Researcher: The surface our binder covers is a mostly helical patch on a Roadblock/LC7 family protein from the TACK group, where greasy side chains lie among acidic and polar ones. The binder is a 77-residue minibinder.

The target sequence is MSVTQNVNENEEKLLNMILGEIPSSRVAIICDHEGNILWNSIRDNTTSYLTVDETKESLKRSIESWEKRDVLSEKIGKGKYAIVAYDKIKRITVPLPNNHLLFVSLEGEEFGNIQNIMTIVNWVEENMPL

The starting binder is MEEILESFSDSTLRFLLLLLKRARSSSDFYNAIRFFASLAGLSDGDFSDLASFARSLAKNPSAFIDRIEDILRRRER

Predicted complex (target, then binder):
Amino acid sequence: MSVTQNVNENEEKLLNMILGEIPSSRVAIICDHEGNILWNSIRDNTTSYLTVDETKESLKRSIESWEKRDVLSEKIGKGKYAIVAYDKIKRITVPLPNNHLLFVSLEGEEFGNIQNIMTIVNWVEENMPL
Amino acid sequence: MEEILESFSDSTLRFLLLLLKRARSSSDFYNAIRFFASLAGLSDGDFSDLASFARSLAKNPSAFIDRIEDILRRRER
Repeated sequence: MSVTQNVNENEEKLLNMILGEIPSSRVAIICDHEGNILWNSIRDNTTSYLTVDETKESLKRSIESWEKRDVLSEKIGKGKYAIVAYDKIKRITVPLPNNHLLFVSLEGEEFGNIQNIMTIVNWVEENMPL
Repeated sequence: MEEILESFSDSTLRFLLLLLKRARSSSDFYNAIRFFASLAGLSDGDFSDLASFARSLAKNPSAFIDRIEDILRRRER
């Protein structure tokens, strides 16, 4: 396992904690600022709705959107997360301090999963520097 | 014993709550505390204090959760 110096053990732990502690989580990915997948964890027996190429393109779109959102940070503060909800899944993205992007695919209708993801992310950032 | 909870940051208390609220049994509850202590790198003494406080509330595990939520509510004022 030789990847860029930007990928570390704590990012893998973050993904494992998300899948382990959030039952509705289906897929968790960390990618770099160019959309290259660095870590990928998928819950067993999960239906794959998107191809690898579709996923990579979606990650690139999310990165571009976050770059635009960051323009507002001086006025309204740092962006925390973004959610796009489809009939079958919700897709949440979270910018990480190391200029990586966290992506989580969720099933179900509960909004509490967003708070739980951010609880894990905030704790990891404080206690397991990324 | 309750002093250990007061020493935790808001993010640490919220993470502990996340783990505790998934517990379905007394065993799950204690295992969540042990898992938390391992991840947080608590000293043996701090783990012992936290575990002892949790056990003192074993007849009413929701009281432990309520205490954590009370601390967080006080800090938000």

How do they meet?

Modeller: The structures and every effect on binding are computational calls, drawn from a model's assessment of the interface and not from measurement. On the binder's second helix, Phe15 rests against the target's Met17 and Trp123, Leu18 against Glu21, Asn116, Thr119 and Ile120, and Leu19 against Glu21. Binder Ser9 and Ser11 hydrogen-bond to target Glu126. The binder's Arg22, in a loop, forms a salt bridge with Glu21, and its Leu39, on the third helix, leans on Trp123.

Researcher: What does the mutation L19M do in the first round?

Modeller: It is expected to hurt. Leu19 sits against target Glu21, whereas methionine only grazes it, and binder Leu18 loses its own contact with that glutamate. The more flexible side chain may support this edge less well. The starting design remains the incumbent, meaning the best so far.

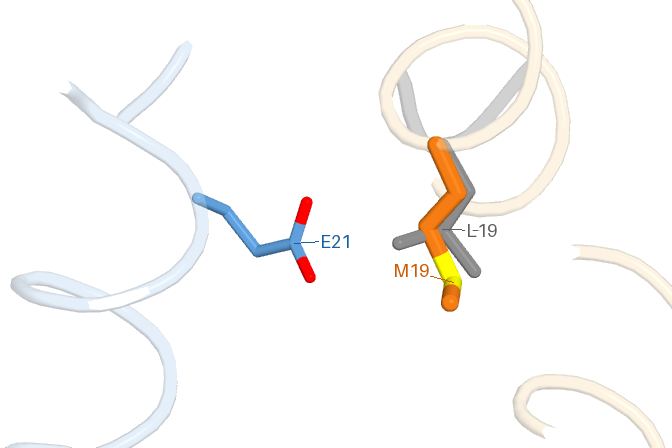
L19M beside target Glu21, with the old side chain in gray, the new one in orange and target residues in blue. These views use one predicted model apiece and draw its polar contacts as dashes; the text follows the consensus of the predictions, so the two can differ.

Researcher: What about S11L, L18S and L39W together?

Modeller: Predicted affinity decreases sharply, and the model cannot place the binder reliably. Ser11 gives up the hydroxyl that bonds to target Glu126, Leu18 loses most of its hydrophobic bulk, and a much larger ring replaces Leu39 beside target Trp123. Any of these could be responsible, and none is kept.

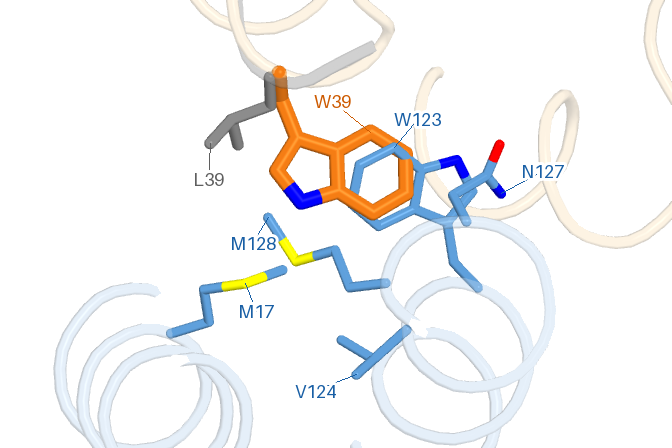
L39W, laid onto the earlier design's pose, with target Met17, Trp123, Val124, Asn127 and Met128.

Researcher: And T12D, on the second helix?

Modeller: The prediction is essentially unchanged. Thr12 only brushes the target's Trp123, Glu126 and Asn127, while aspartate makes a hydrogen bond to Trp123. Binder Ser11 also gains contact with that ring, but Ser9 loses its bond to Glu126. The gains and the loss may cancel, and the incumbent keeps threonine.

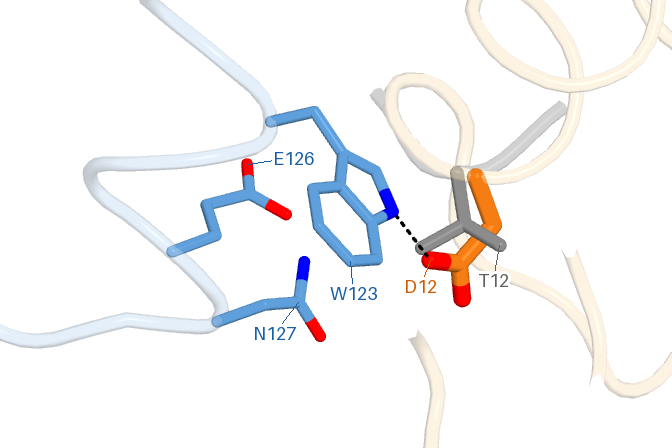
T12D near target Trp123, Glu126 and Asn127.

Researcher: How does the combination of S9H, S11L and L39R fare?

Modeller: It comes out far behind in the prediction, with no dependable bound arrangement. Both serines that bond to target Glu126 are replaced, and a charged side chain takes over from the leucine against Trp123. Either the polar or the hydrophobic loss could matter, but this round cannot separate them.

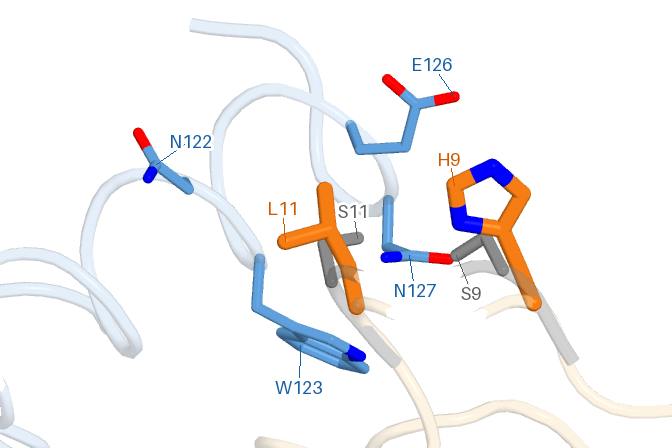
S11L and S9H with target Asn122, Trp123, Glu126 and Asn127.

Researcher: What happens with L39F alone?

Modeller: That variant is expected to be a much weaker binder. Leucine lies against target Trp123, and with phenylalanine the model finds no convincing placement. Both side chains are hydrophobic, so greasiness alone seems insufficient here, though there are no new contacts to show what goes amiss.

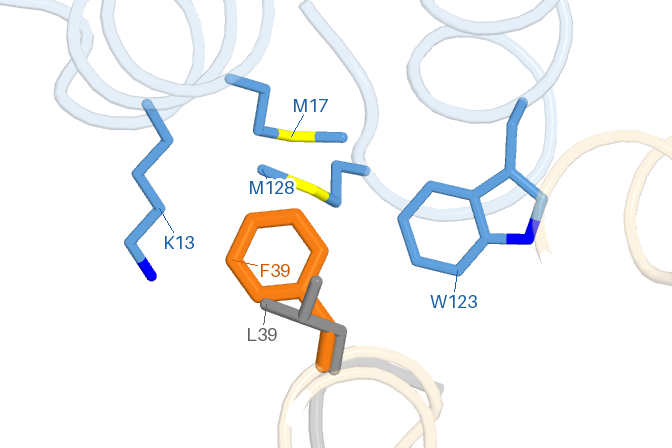
L39F with target Lys13, Met17, Trp123 and Met128.

Researcher: Suppose we combine F15W, R22L and F35L.

Modeller: The combination underperforms badly in silico, and its position on the target becomes uncertain. It enlarges the ring that meets target Met17 and Trp123, and removes Arg22's salt bridge to Glu21 and hydrogen bond to the Gly20 backbone. It also replaces Phe35, which hardly reaches Glu21. The blame cannot be assigned to any one mutation.

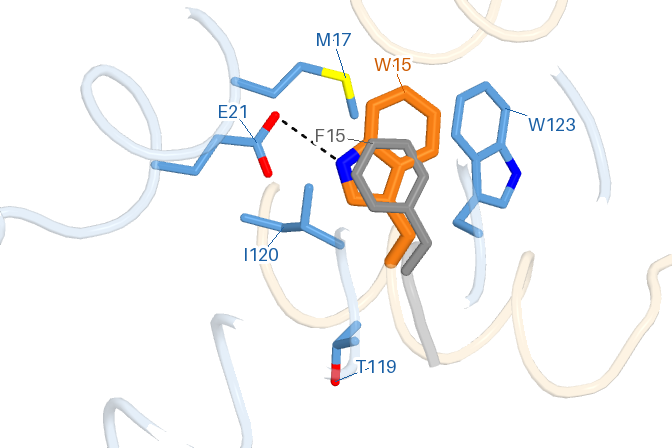
F15W with target Met17, Glu21, Thr119, Ile120 and Trp123.

Researcher: What if the only mutation is F15H?

Modeller: Predicted affinity decreases. Histidine still meets target Trp123 and hydrogen-bonds to Glu21, but it gives up Met17. Binder Leu18 also comes away from Glu21 and Thr119, and Arg22 loses its salt bridge. I infer that a new polar bond does not repay the lost hydrophobic contact and the disturbance nearby. Phe15 stays.

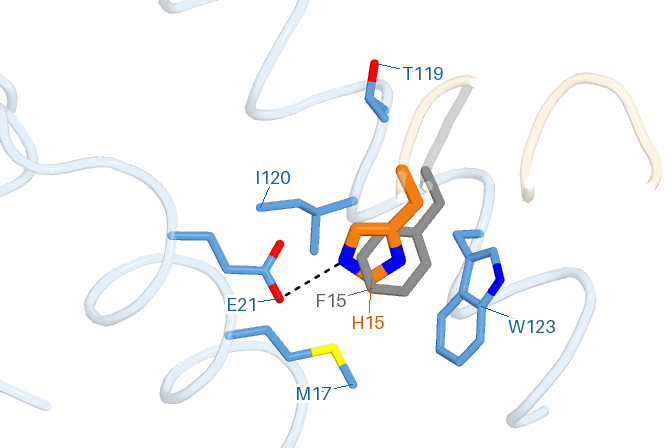
F15H with target Met17, Glu21, Thr119, Ile120 and Trp123.

Researcher: How about L18Q, R22I and L39V?

Modeller: Together they are expected to hurt greatly, and no trustworthy complex emerges. Glutamine puts a polar amide where Leu18 meets target Ile120 and its neighbours, isoleucine cannot reproduce Arg22's charge pairing, and valine has less reach than Leu39. Each is a plausible cost, but their shares are unknown.

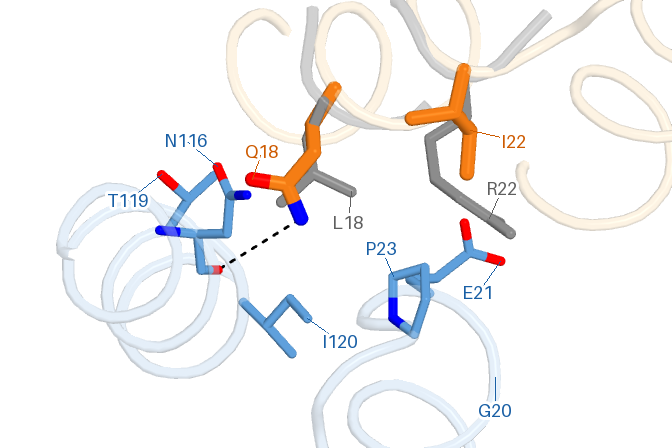
L18Q and R22I with target Gly20, Glu21, Pro23, Asn116, Thr119 and Ile120.

Researcher: What does F35R do on the third helix?

Modeller: It comes out ahead in the prediction. Phenylalanine makes only glancing contact with target Glu21, while arginine forms a salt bridge with it. A long, positively charged side chain suits an acidic neighbour, which probably explains the gain. This design becomes the incumbent.

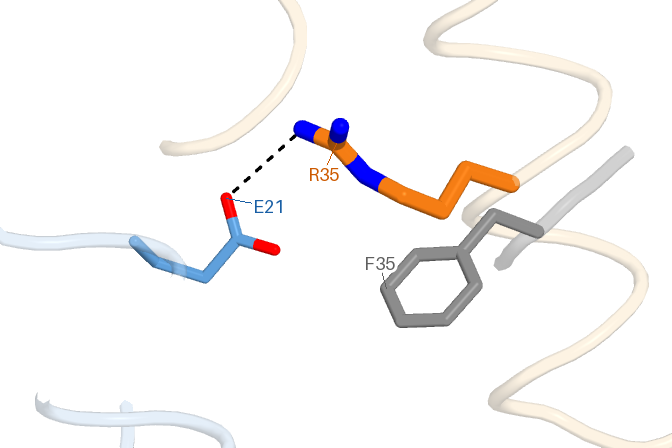
F35R beside target Glu21.

Researcher: With Arg35 in place, what does L19M do?

Modeller: Predicted affinity stays about level. This time methionine keeps the contact that leucine makes with target Glu21, and binder Ser11 picks up Trp123. The same mutation is unfavorable in the starting design, so its effect appears to depend on the surroundings. It is not adopted.

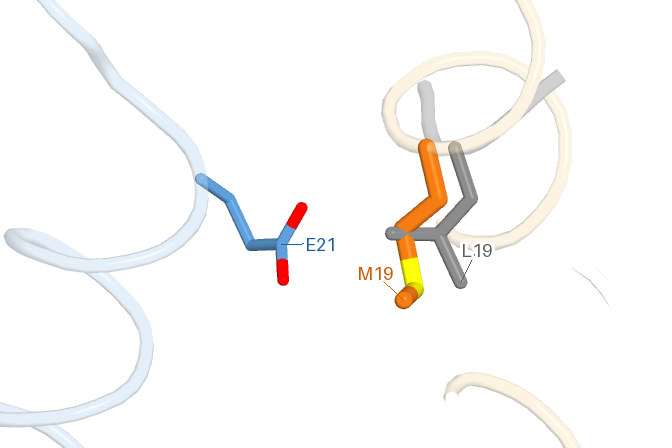
L19M in the Arg35 design, beside target Glu21.

Researcher: And L18H?

Modeller: The variant falls far behind in the prediction and has no reliable docked position. Leu18 spans the target's Glu21, Asn116, Thr119 and Ile120, and a flat, polar ring probably fits that surface poorly. The serine and glutamine variants point the same way, although they carry other mutations too.

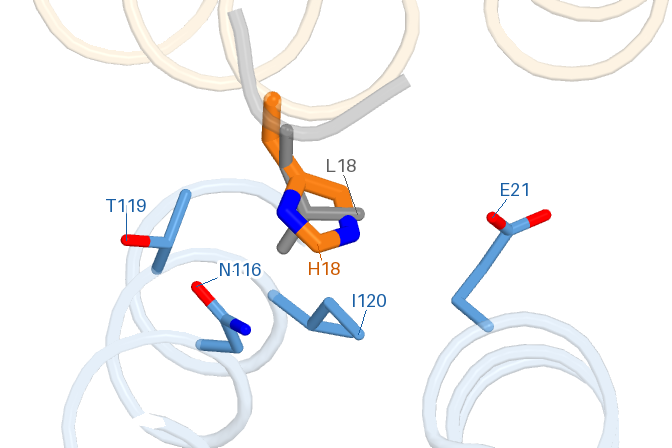
L18H with target Glu21, Asn116, Thr119 and Ile120.

Researcher: What about F15W without other mutations in the round?

Modeller: It is expected to hurt severely, leaving the model unsure where the binder sits. Tryptophan is aromatic like phenylalanine, but the space by target Met17 and Trp123 may be too tight for its double ring. It could therefore have been enough to sink the earlier combination that contains it.

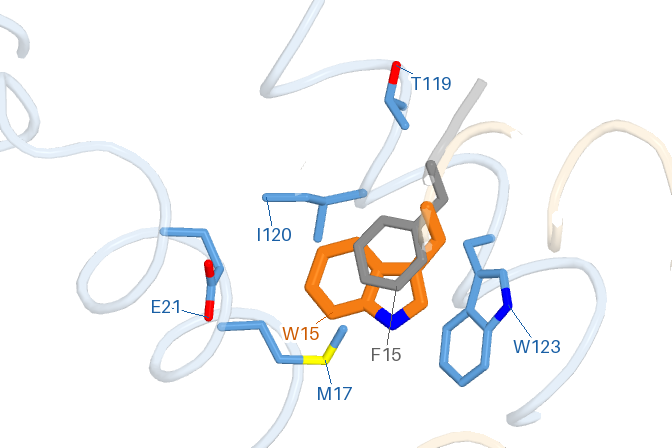
F15W in the Arg35 design, with target Met17, Glu21, Thr119, Ile120 and Trp123.

Researcher: How does L19V compare?

Modeller: It outperforms the incumbent in silico. Valine itself has less contact with target Glu21 than leucine does, but binder Ser11 and Ala40 now meet Trp123, and Leu39 reaches Glu21. The shorter side chain may let the helices settle differently against the target. Val19 is carried forward with Arg35.

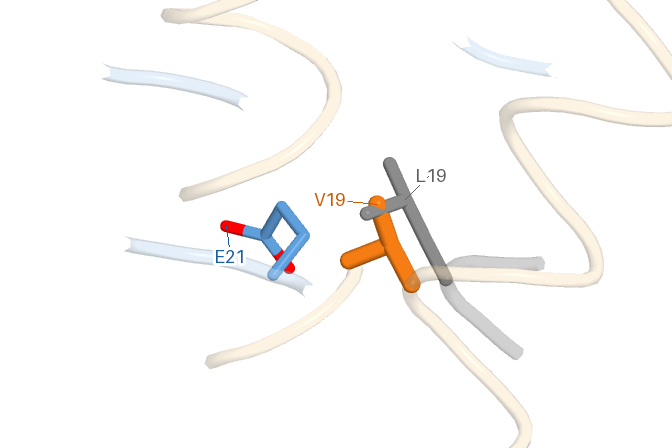
L19V beside target Glu21.

Researcher: What does V19D do at that same position?

Modeller: Predicted affinity decreases steeply, and no credible bound structure remains. Valine lies just at the edge of target Glu21, so aspartate would bring two negative charges close together. Repulsion is a reasonable inference, and aspartate is also poor at sustaining a helix. Val19 stays.

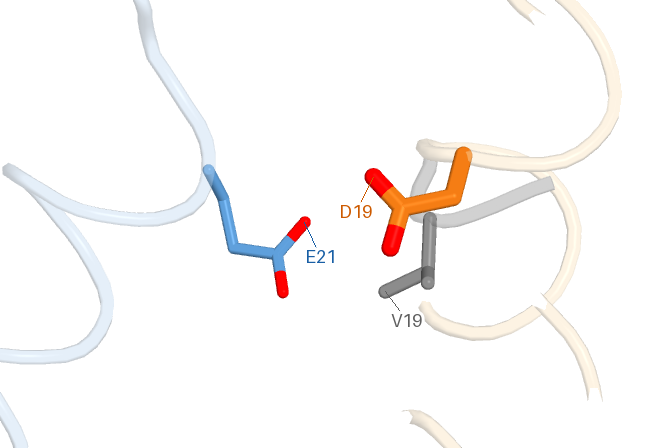
V19D beside target Glu21.

Researcher: And A40H, on the third helix?

Modeller: It underperforms by a wide margin in silico. Histidine touches target Trp123 just as alanine does, but neighbouring binder Leu39 loses Glu21. The larger side chain may nudge the helix out of place, though that modest change in contacts does not fully explain so large a drop.

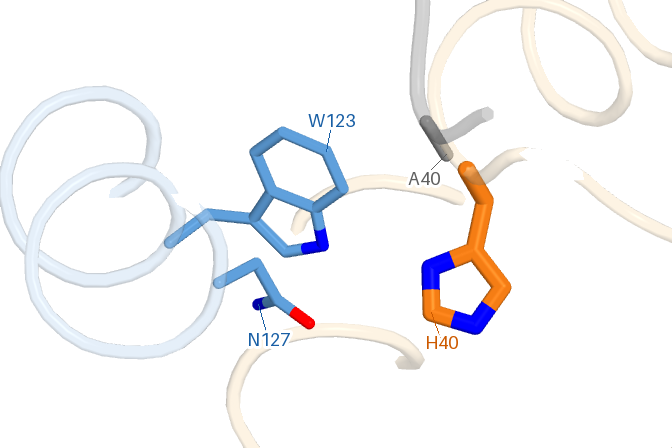
A40H with target Trp123 and Asn127.

Researcher: What comes of F15L, L39Y and S62R together?

Modeller: The result is expected to be a stronger binder, and it becomes the incumbent. Leu15 keeps the target's Met17 and Trp123 but lets go of Ile120, which Phe15 touches in the previous incumbent. Leu39 meets only Glu21 there, whereas Tyr39 lies against Met17 and Glu21, hydrogen-bonds to Glu21 and makes a backbone hydrogen bond with Lys13. Position 62, on the fifth helix, has no lasting target contact before or after.

Elsewhere, binder Ser11 gains a bond to Asn127 and Val19 closes on Glu21, while Arg22 loses its Gly20 bond and Glu21 packing, and Ala40 leaves Trp123. Tyrosine's hydroxyl might explain why it is accommodated where phenylalanine is not, or the smaller Leu15 might make room. No single mutation can take the credit.

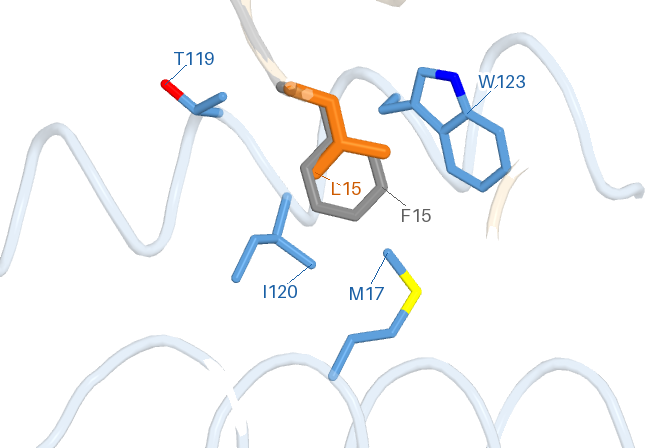
F15L with target Met17, Thr119, Ile120 and Trp123.

Researcher: Which design is best overall?

Modeller: That one, which carries F15L, L19V, F35R, L39Y and S62R. It comes out far ahead of the start in the prediction, with a confidently modelled interface.

Its sequence is MEEILESFSDSTLRLLLLVLKRARSSSDFYNAIRRFASYAGLSDGDFSDLASFARSLAKNPRAFIDRIEDILRRRER

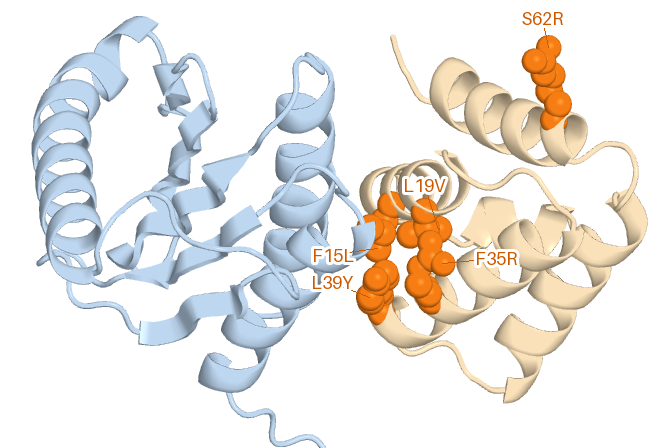
The whole final complex, with the target in pale blue, the binder in pale orange and the side chains that differ from the start as orange spheres.

Researcher: So what does this target want from a binder?

Modeller: The predictions favor a hydrophobic centre of moderate size, with leucine or phenylalanine at binder position 15 against target Met17 and Trp123, and Leu18 against Asn116, Thr119 and Ile120. Around target Glu21 they favor a positive charge at 35, a compact valine at 19 and, at least alongside Leu15, a tyrosine at 39 that both packs and hydrogen-bonds.

Small polar residues line the rim in the best model, where binder Ser11 bonds to Glu126 and Asn127, and Thr12 to Trp123. The binder's Lys21 also bonds to target Asn116, and its Arg22 rests on Pro23.

The predictions disfavor tryptophan or histidine at 15, polar replacements at 18, an acid at 19, histidine in place of the small Ala40, and phenylalanine introduced alone at 39.